Mutations in a minibinder against glutaredoxin 1

Glutaredoxin 1 (Grx1) is a small redox protein that uses glutathione to reduce disulfides. The site considered here surrounds its Cys-Pro-Tyr-Cys motif, where exposed proline and tyrosine rings lie among charged side chains.

Target sequence: MFTVIFGRPGCPYCVRAKELAERLKEQRDDFDFRYVDIHAEGITKADLEKTVGKPVETVPQIFVDEKHIGGCTDFEAYVKEHQLLQ

Starting design, a helical minibinder of 93 residues: GGGEAIRELEELIERMRRVLGPEYEEMFRHMREFFEQYEDEPELLEEALRRMEELFERFLRRGKPKSEREIDRFLEKVFEEIDDALDEWMARQ

Backbone model:
């Protein structure tokens, strides 16, 4: 299971999503993730909209196995719904 | 200047705390940290505050009990507008 988190510096919800992914990596041998700083990578919201296929107003934007899950709250719900933490 | 914007931020935070509840103090702390970091830049802070107040007024006009998800979406937009205001201000410098 591979997760990508697109975020930016100074974004509290990006930090929260990254911390959840770190917990998943610590507890699961089958989980890894990449955090992508969109400022450092030169990625705009328009670039993210092309990837997501719909308007993007906020960060973070999170993909699990290439499926767009949404933002931080959606990722938290996904983790709980799929019982990914013990 | 910047001191006035910080006082106005605290008034807005108090209003938000009454509506959102105590669970969001970490997010209010992040707002304070931004305003303190740019204390010497009153034009930036006044614009950020204006955007935050507009978002909060729009959020209140919906009038229904707020779910945790709705509150998080509101706060995500607040932080995005603060960042947009900063980016726009930096481009003018």
């Amino acid at each position: 299971m591979f997760t990508v988190i697109f975020g930016r510096p100074g974004c509290p919800y990006c930090v929260r999503a990254k911390e959840l992914a770190e917990r998943l990596k610590e507890q699961r041998d089958d989980f890894d993730f990449r955090y992508v700083d969109i400022h450092a990578e030169g990625i705009t919201k328009a670039d993210l909209e092309k990837t997501v296929g719909k308007p993007v107003e906020t960060v973070p934007q999170i993909f699990v196995d290439e499926k767009h899950i949404g933002g931080c709250t959606d990722f938290e719900a996904y983790v709980k719904e799929h019982q990914l933490l013990q | 200047g910047g001191g006035e914007a910080i006082r106005e931020l605290e008034e807005l935070i108090e209003r938000m705390r009454r509506v959102l509840g105590p669970e969001y103090e970490e997010m209010f702390r992040h707002m304070r940290e931004f305003f303190e970091q740019y204390e010497d830049e009153p034009e930036l802070l006044e614009e950020a505050l204006r955007r935050m107040e507009e978002l909060f007024e729009r959020f209140l006009r919906r009038g229904k009990p707020k779910s945790e998800r709705e509150i998080d979406r509101f706060l995500e937009k607040v932080f995005e507008e603060i960042d947009d205001a900063l980016d726009e201000w930096m481009a003018r410098q």

The binder's Met27 and His30 in helix 2, and Leu75 and Phe79 in helix 4, gather around target Pro12 and Tyr13. Charged residues along helix 4 pair with target Arg8, Arg16, Lys45, Glu57 and Asp74. All structures here are models, so every effect on binding is a prediction, not a measurement. Each mutant is made from and compared with the template, the best design so far.

Changing binder Asp72 to Ala and Glu76 to Thr, both in helix 4, is predicted to weaken binding. In the template, Asp72 hydrogen-bonds to target Tyr13 and pairs with Arg16, while Glu76 rests against target Tyr13 and Thr58. Shorter, uncharged replacements probably give up much of this, but the mutant cannot be placed reliably.

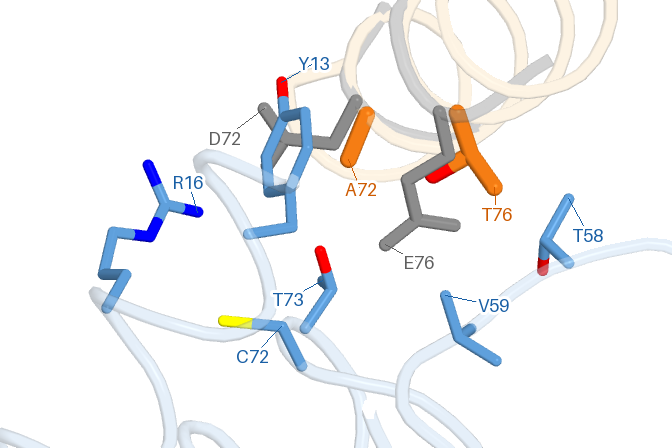
Asp72 to Ala and Glu76 to Thr overlaid on the template's pose, with old side chains gray, new ones orange and target residues, including Tyr13, Arg16 and Thr58, blue. Dashes in these pictures mark polar contacts in a single prediction; the description keeps to bonds found in a majority of the models.

Predicted affinity is lower when binder His30 goes to Arg. The histidine lies against target Pro12, which may suit a compact ring better than a long, charged chain. The arginine's own position is uncertain.

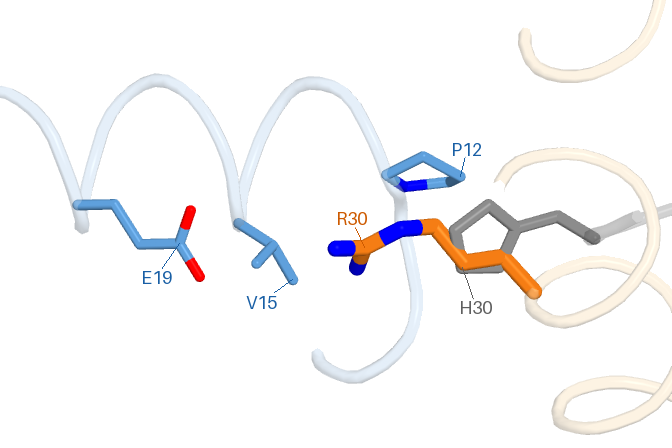
His30 to Arg near target Pro12, Val15 and Glu19.

With binder Met27 to Tyr and Asp84 to Ala, the modelled interface deteriorates. Methionine covers target Pro12 and Tyr13, and Asp84 in helix 4 makes a salt bridge to target Lys45 that alanine cannot form. No dependable complex emerges, and either mutation could be responsible.

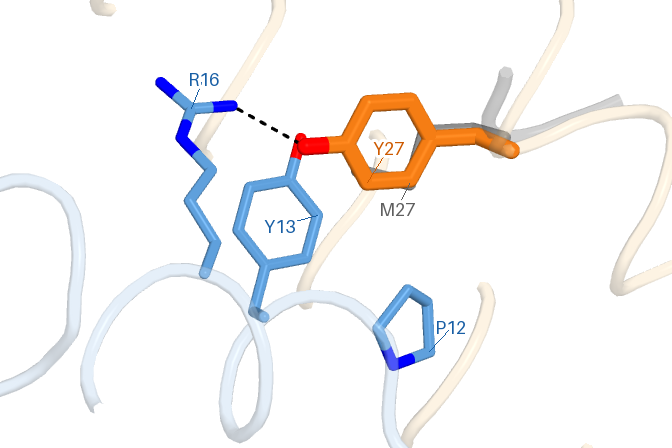
Met27 to Tyr beside target Pro12, Tyr13 and Arg16.

Binder Met27 to Trp with Lys77 to Tyr is predicted to be deleterious. The indole may crowd target Pro12 and Tyr13, while helix 4 loses the charge that pairs with target Glu57. Without a trustworthy pose, both explanations remain inferences.

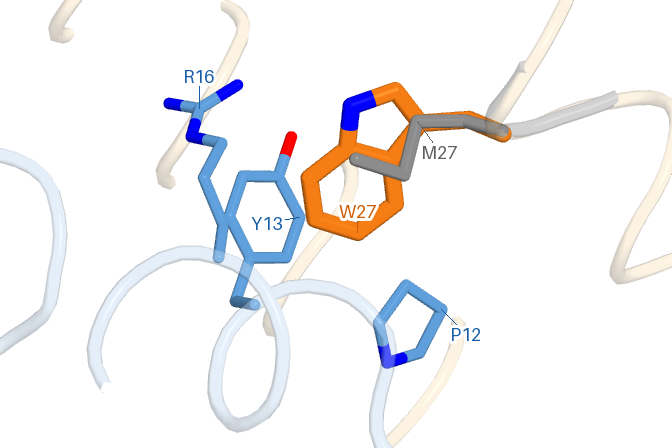
Met27 to Trp overlaid on the template's pose, with target Pro12, Tyr13 and Arg16.

Shortening binder Phe79 to Val and Glu80 to Asp lowers predicted affinity. Phe79 spans target Pro12 and Tyr13, and its neighbour Glu80 bridges to target Arg8 and Lys45. Valine may be too small to cover the rings, though the docking is unresolved and the aspartate could share the blame.

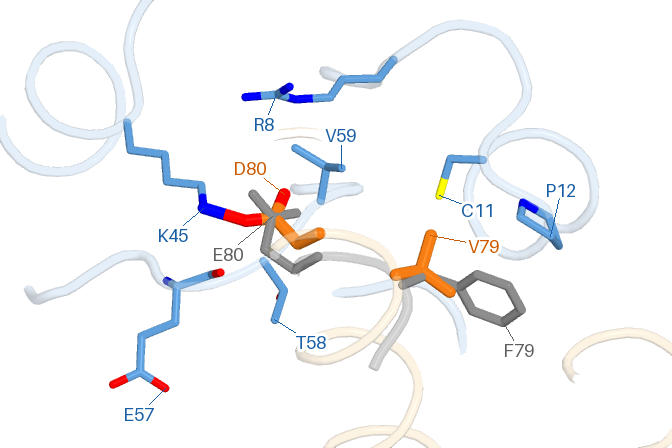
Phe79 to Val and Glu80 to Asp among target residues including Arg8, Pro12 and Lys45.

The modelled interface deteriorates with binder Arg69 to Tyr and Phe79 to Ile. This removes both the charge that joins the start of helix 4 to target Asp74 and the aromatic ring against target Pro12 and Tyr13. Where the replacements settle is unclear.

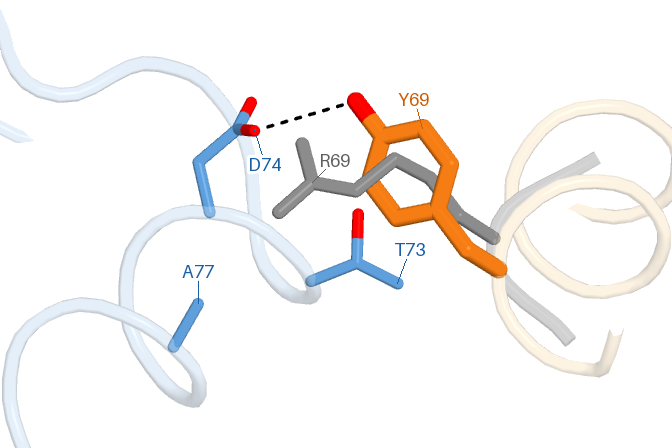
Arg69 to Tyr near target Thr73, Asp74 and Ala77.

On its own, binder Met27 to Ile is predicted to be neutral. Isoleucine keeps the contact with target Pro12 and Tyr13, so another hydrophobic side chain of similar size can apparently serve. Elsewhere, binder Asp87 loses its salt bridge to target Arg8. The starting design remains the template.

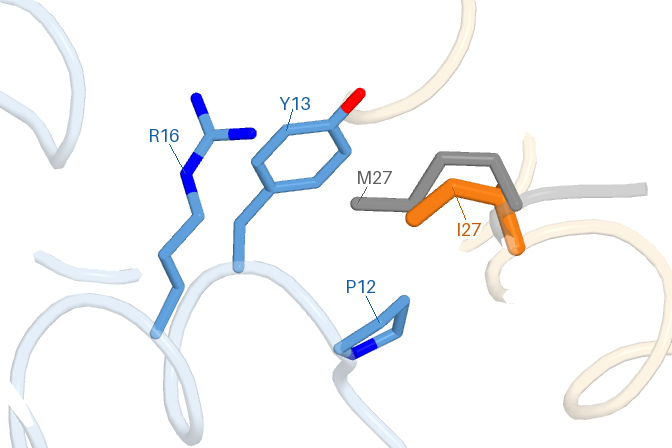
Met27 to Ile with target Pro12, Tyr13 and Arg16.

Binder Glu80 to Ser is predicted to strengthen binding. Serine trades the salt bridges to target Arg8 and Lys45 for hydrogen bonds to Lys45 and the Glu57 backbone, still touching Thr58. Binder Glu76 gains a hydrogen bond to the target's Cys72 backbone, and binder Arg73 pairs with target Asp74, although binder Asp72 now approaches the like-charged target Glu76. A small, neutral side chain may let helix 4 seat more closely. This mutant becomes the template.

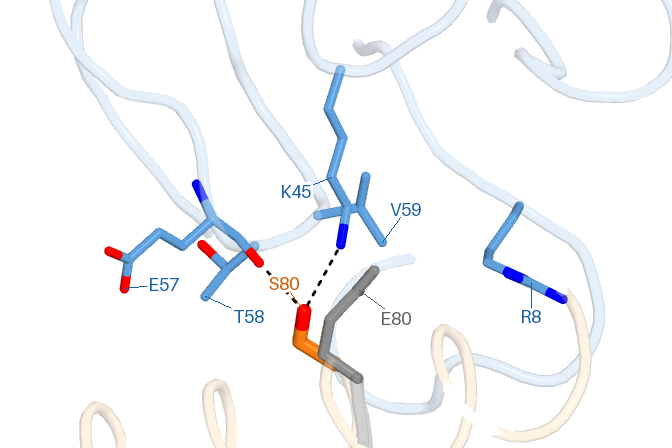
Glu80 to Ser with target Arg8, Lys45, Glu57, Thr58 and Val59.

Predicted affinity is far lower for binder Asp72 to Trp. The aspartate's hydrogen bond to target Tyr13 and salt bridge to Arg16 seem to outweigh any repulsion from target Glu76. A bulky indole may also fit poorly, and no convincing bound arrangement is found.

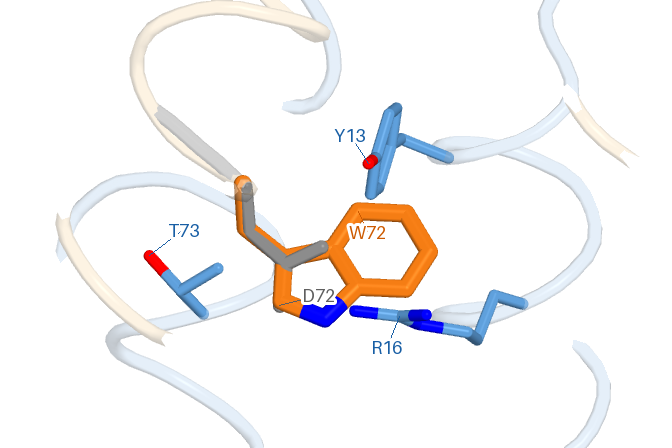
Asp72 to Trp overlaid on the template's pose, with target Tyr13, Arg16 and Thr73.

Binder Pro42 to Ala, in helix 3, leaves predicted affinity about the same. Neither residue makes steady contact with the target, and the template keeps its proline.

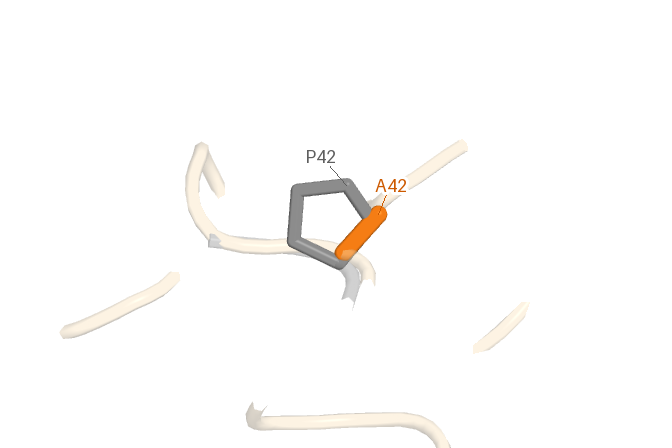
Pro42 to Ala, with no target residue close enough to draw.

Binder Arg69 to Lys with Leu75 to Ile is predicted to weaken binding greatly. The original residues pair with target Asp74 and lean on target Tyr13, respectively. Lysine's shorter reach or isoleucine's branching near the backbone might matter, but the mutant has no reliable pose, and the old contacts do not explain so large an effect.

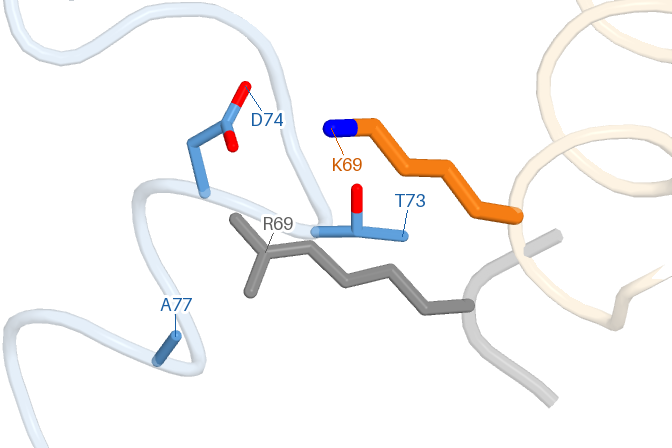
Arg69 to Lys near target Thr73, Asp74 and Ala77.

The modelled interface improves with binder Tyr24 to Trp, in a loop, and Met90 to Glu, near the end of helix 4. Neither original residue steadily engages the target. Trp24 now grazes target Tyr13 and Glu90 brushes target His39, contacts too slight to explain the gain. Both mutations join Ser80 in the template.

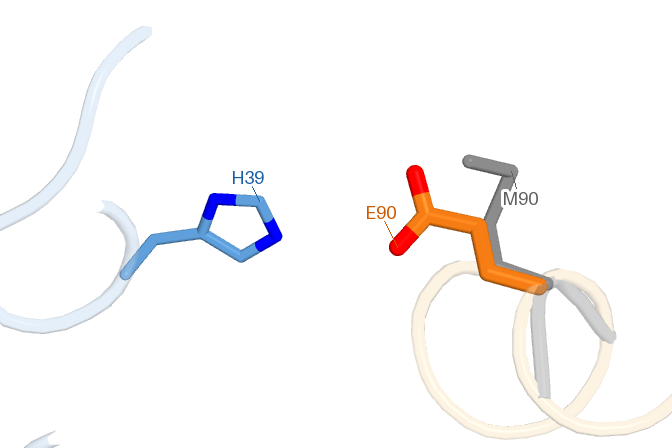
Met90 to Glu near target His39.

Reversing a charge, binder Asp84 to Lys, is predicted to be deleterious. The salt bridge to target Lys45 gives way to one with target Glu57. That appears to be an unequal exchange, perhaps because it puts a positive charge near Lys45.

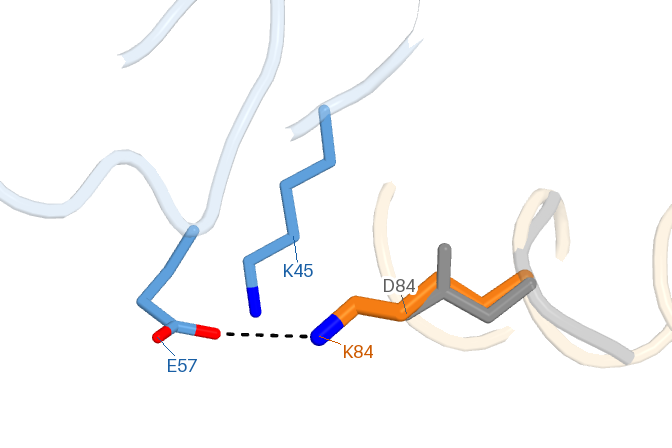
Asp84 to Lys with target Lys45 and Glu57.

With binder Met27 to Leu and Lys77 to Asn, predicted affinity is much lower. In this template Met27 still lies on target Pro12 and Tyr13, whereas Lys77 only skims target Glu57 and Thr58. Altered packing or asparagine's poor helix propensity could contribute, but the complex is too uncertain to tell.

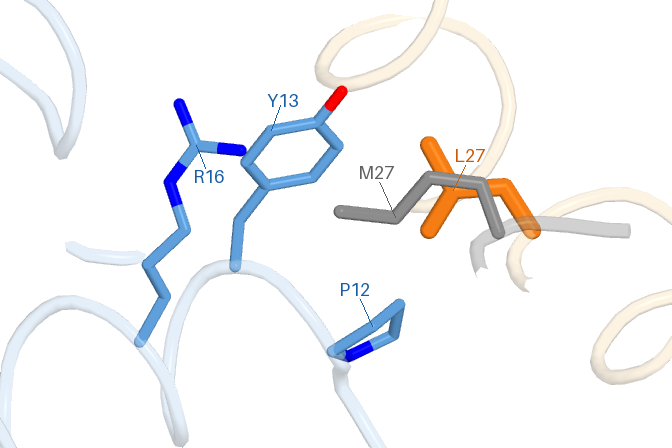
Met27 to Leu beside target Pro12, Tyr13 and Arg16.

Together, binder Arg69 to Leu and Asp87 to His are predicted to be neutral. Toward opposite ends of helix 4, salt bridges to target Asp74 and Arg8 are replaced by leucine against target Thr73 and histidine against target His39. The new packing may offset the loss, or these bridges may matter little. Neither mutation is kept.

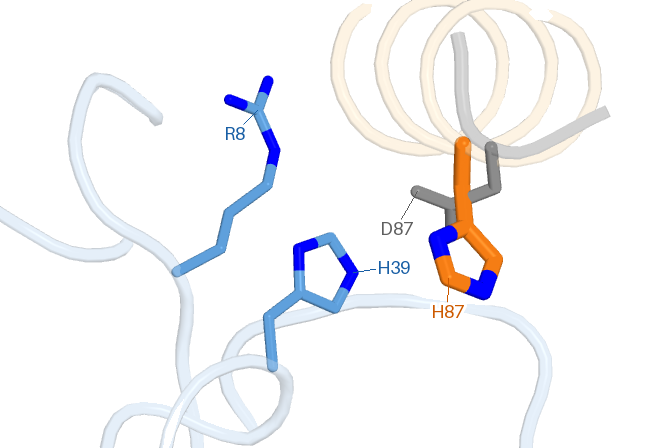
Asp87 to His with target Arg8 and His39.

Binder Met27 to Gln with Asp83 to Phe is predicted to strengthen binding greatly. Glutamine leaves target Pro12 but stays against Tyr13 and adds a hydrogen bond to it. In helix 4, Phe83 gives up the salt bridge to target Arg8, still lies along that residue, and extends over Gly10, Cys11 and Pro12. Binder Glu76 also gains packing against target Gly71 and Cys72, as does binder Lys77 against target Thr58. Covering the active-site loop with a ring is a plausible cause, though neither mutation is tested alone. Both enter the template.

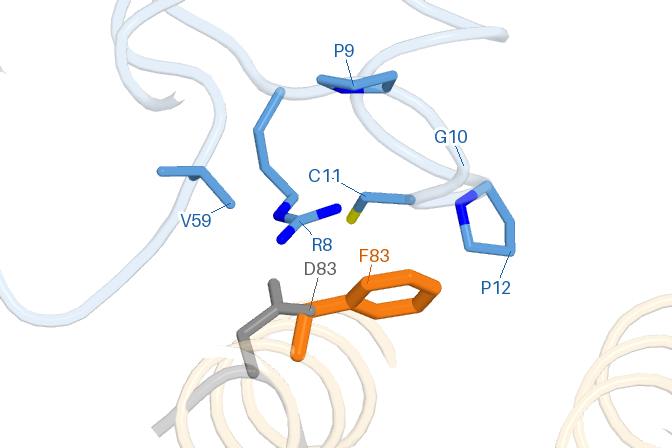
Asp83 to Phe with target Arg8 through Pro12 and Val59.

The modelled interface is essentially unchanged by binder Arg62 to Glu. This helix 3 position has no lasting target contact with either charge, and the template retains arginine.

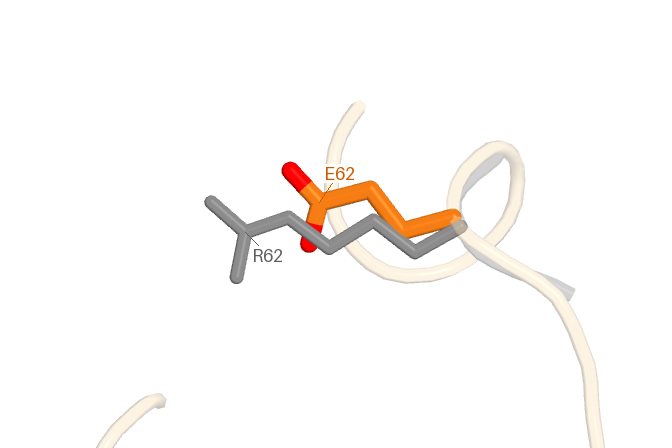
Arg62 to Glu, with no target residue near enough to show.

Binder Arg73 to Glu with Leu86 to Tyr, both in helix 4, makes little difference to predicted affinity. Glu73 touches target Thr73 but faces Asp74 with a like charge in place of a salt bridge, while position 86 only just reaches target Arg8 either way. Binder Glu90 gains a hydrogen bond to target His39, and binder Phe83 loses contact with target Pro12. These shifts may cancel, and the template stands.

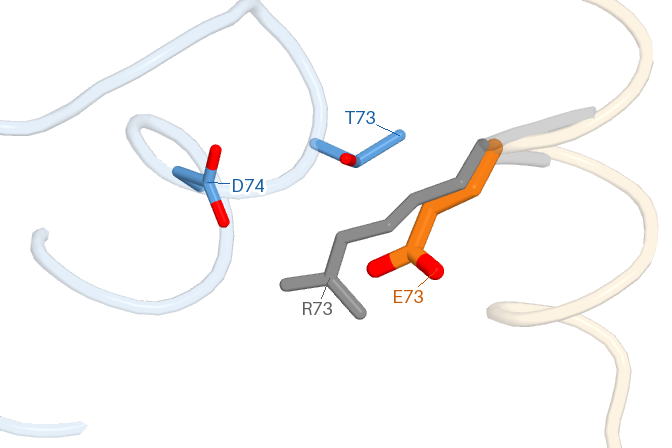
Arg73 to Glu with target Thr73 and Asp74.

The best design overall carries Tyr24 to Trp, Met27 to Gln, Glu80 to Ser, Asp83 to Phe and Met90 to Glu. Its interface is confidently modelled, and its predicted affinity is far higher than that of the starting design.

Its sequence: GGGEAIRELEELIERMRRVLGPEWEEQFRHMREFFEQYEDEPELLEEALRRMEELFERFLRRGKPKSEREIDRFLEKVFSEIFDALDEWEARQ

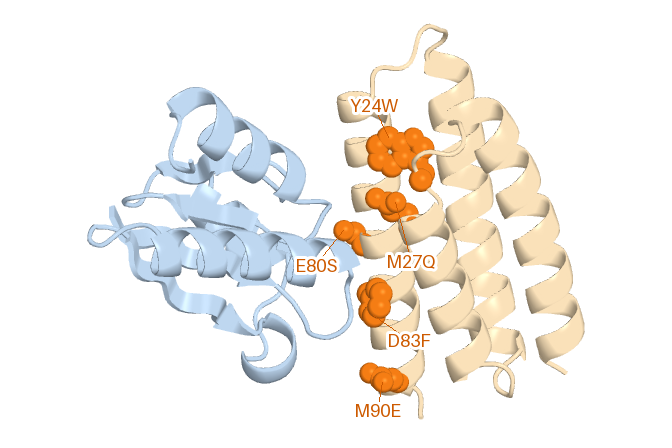
The whole final complex, with the target pale blue, the binder pale orange and side chains that differ from the start as orange spheres.

Against Grx1, the predictions favor a binder that encloses target Pro12 and Tyr13 with His30, Leu75 and Phe79. They also favor an aromatic residue at binder position 83, covering target Arg8 and Gly10 through Pro12, together with a glutamine at 27 that hydrogen-bonds to Tyr13. Around this core, the preferred binder has a small polar serine at 80 beside target Thr58 and the Val59 backbone, an aspartate at 72 for target Tyr13 and Arg16, and another at 84 for target Lys45. In the best model, binder Glu76 hydrogen-bonds to target Thr73 and the Cys72 backbone, and binder Lys77 pairs with target Glu57, though neither is tested alone. The binder's Trp24 and Glu90 are favored as a pair, for unclear reasons.

The predictions argue against arginine at binder position 30, tryptophan at 72 and lysine at 84. Paired mutants also suggest caution with large aromatics at 27, smaller branched residues at 79, and even conservative swaps beside target Tyr13. The salt bridges from binder positions 69, 73 and 87 appear replaceable, and the mutations tried in helix 3, away from the target, offer no predicted gain.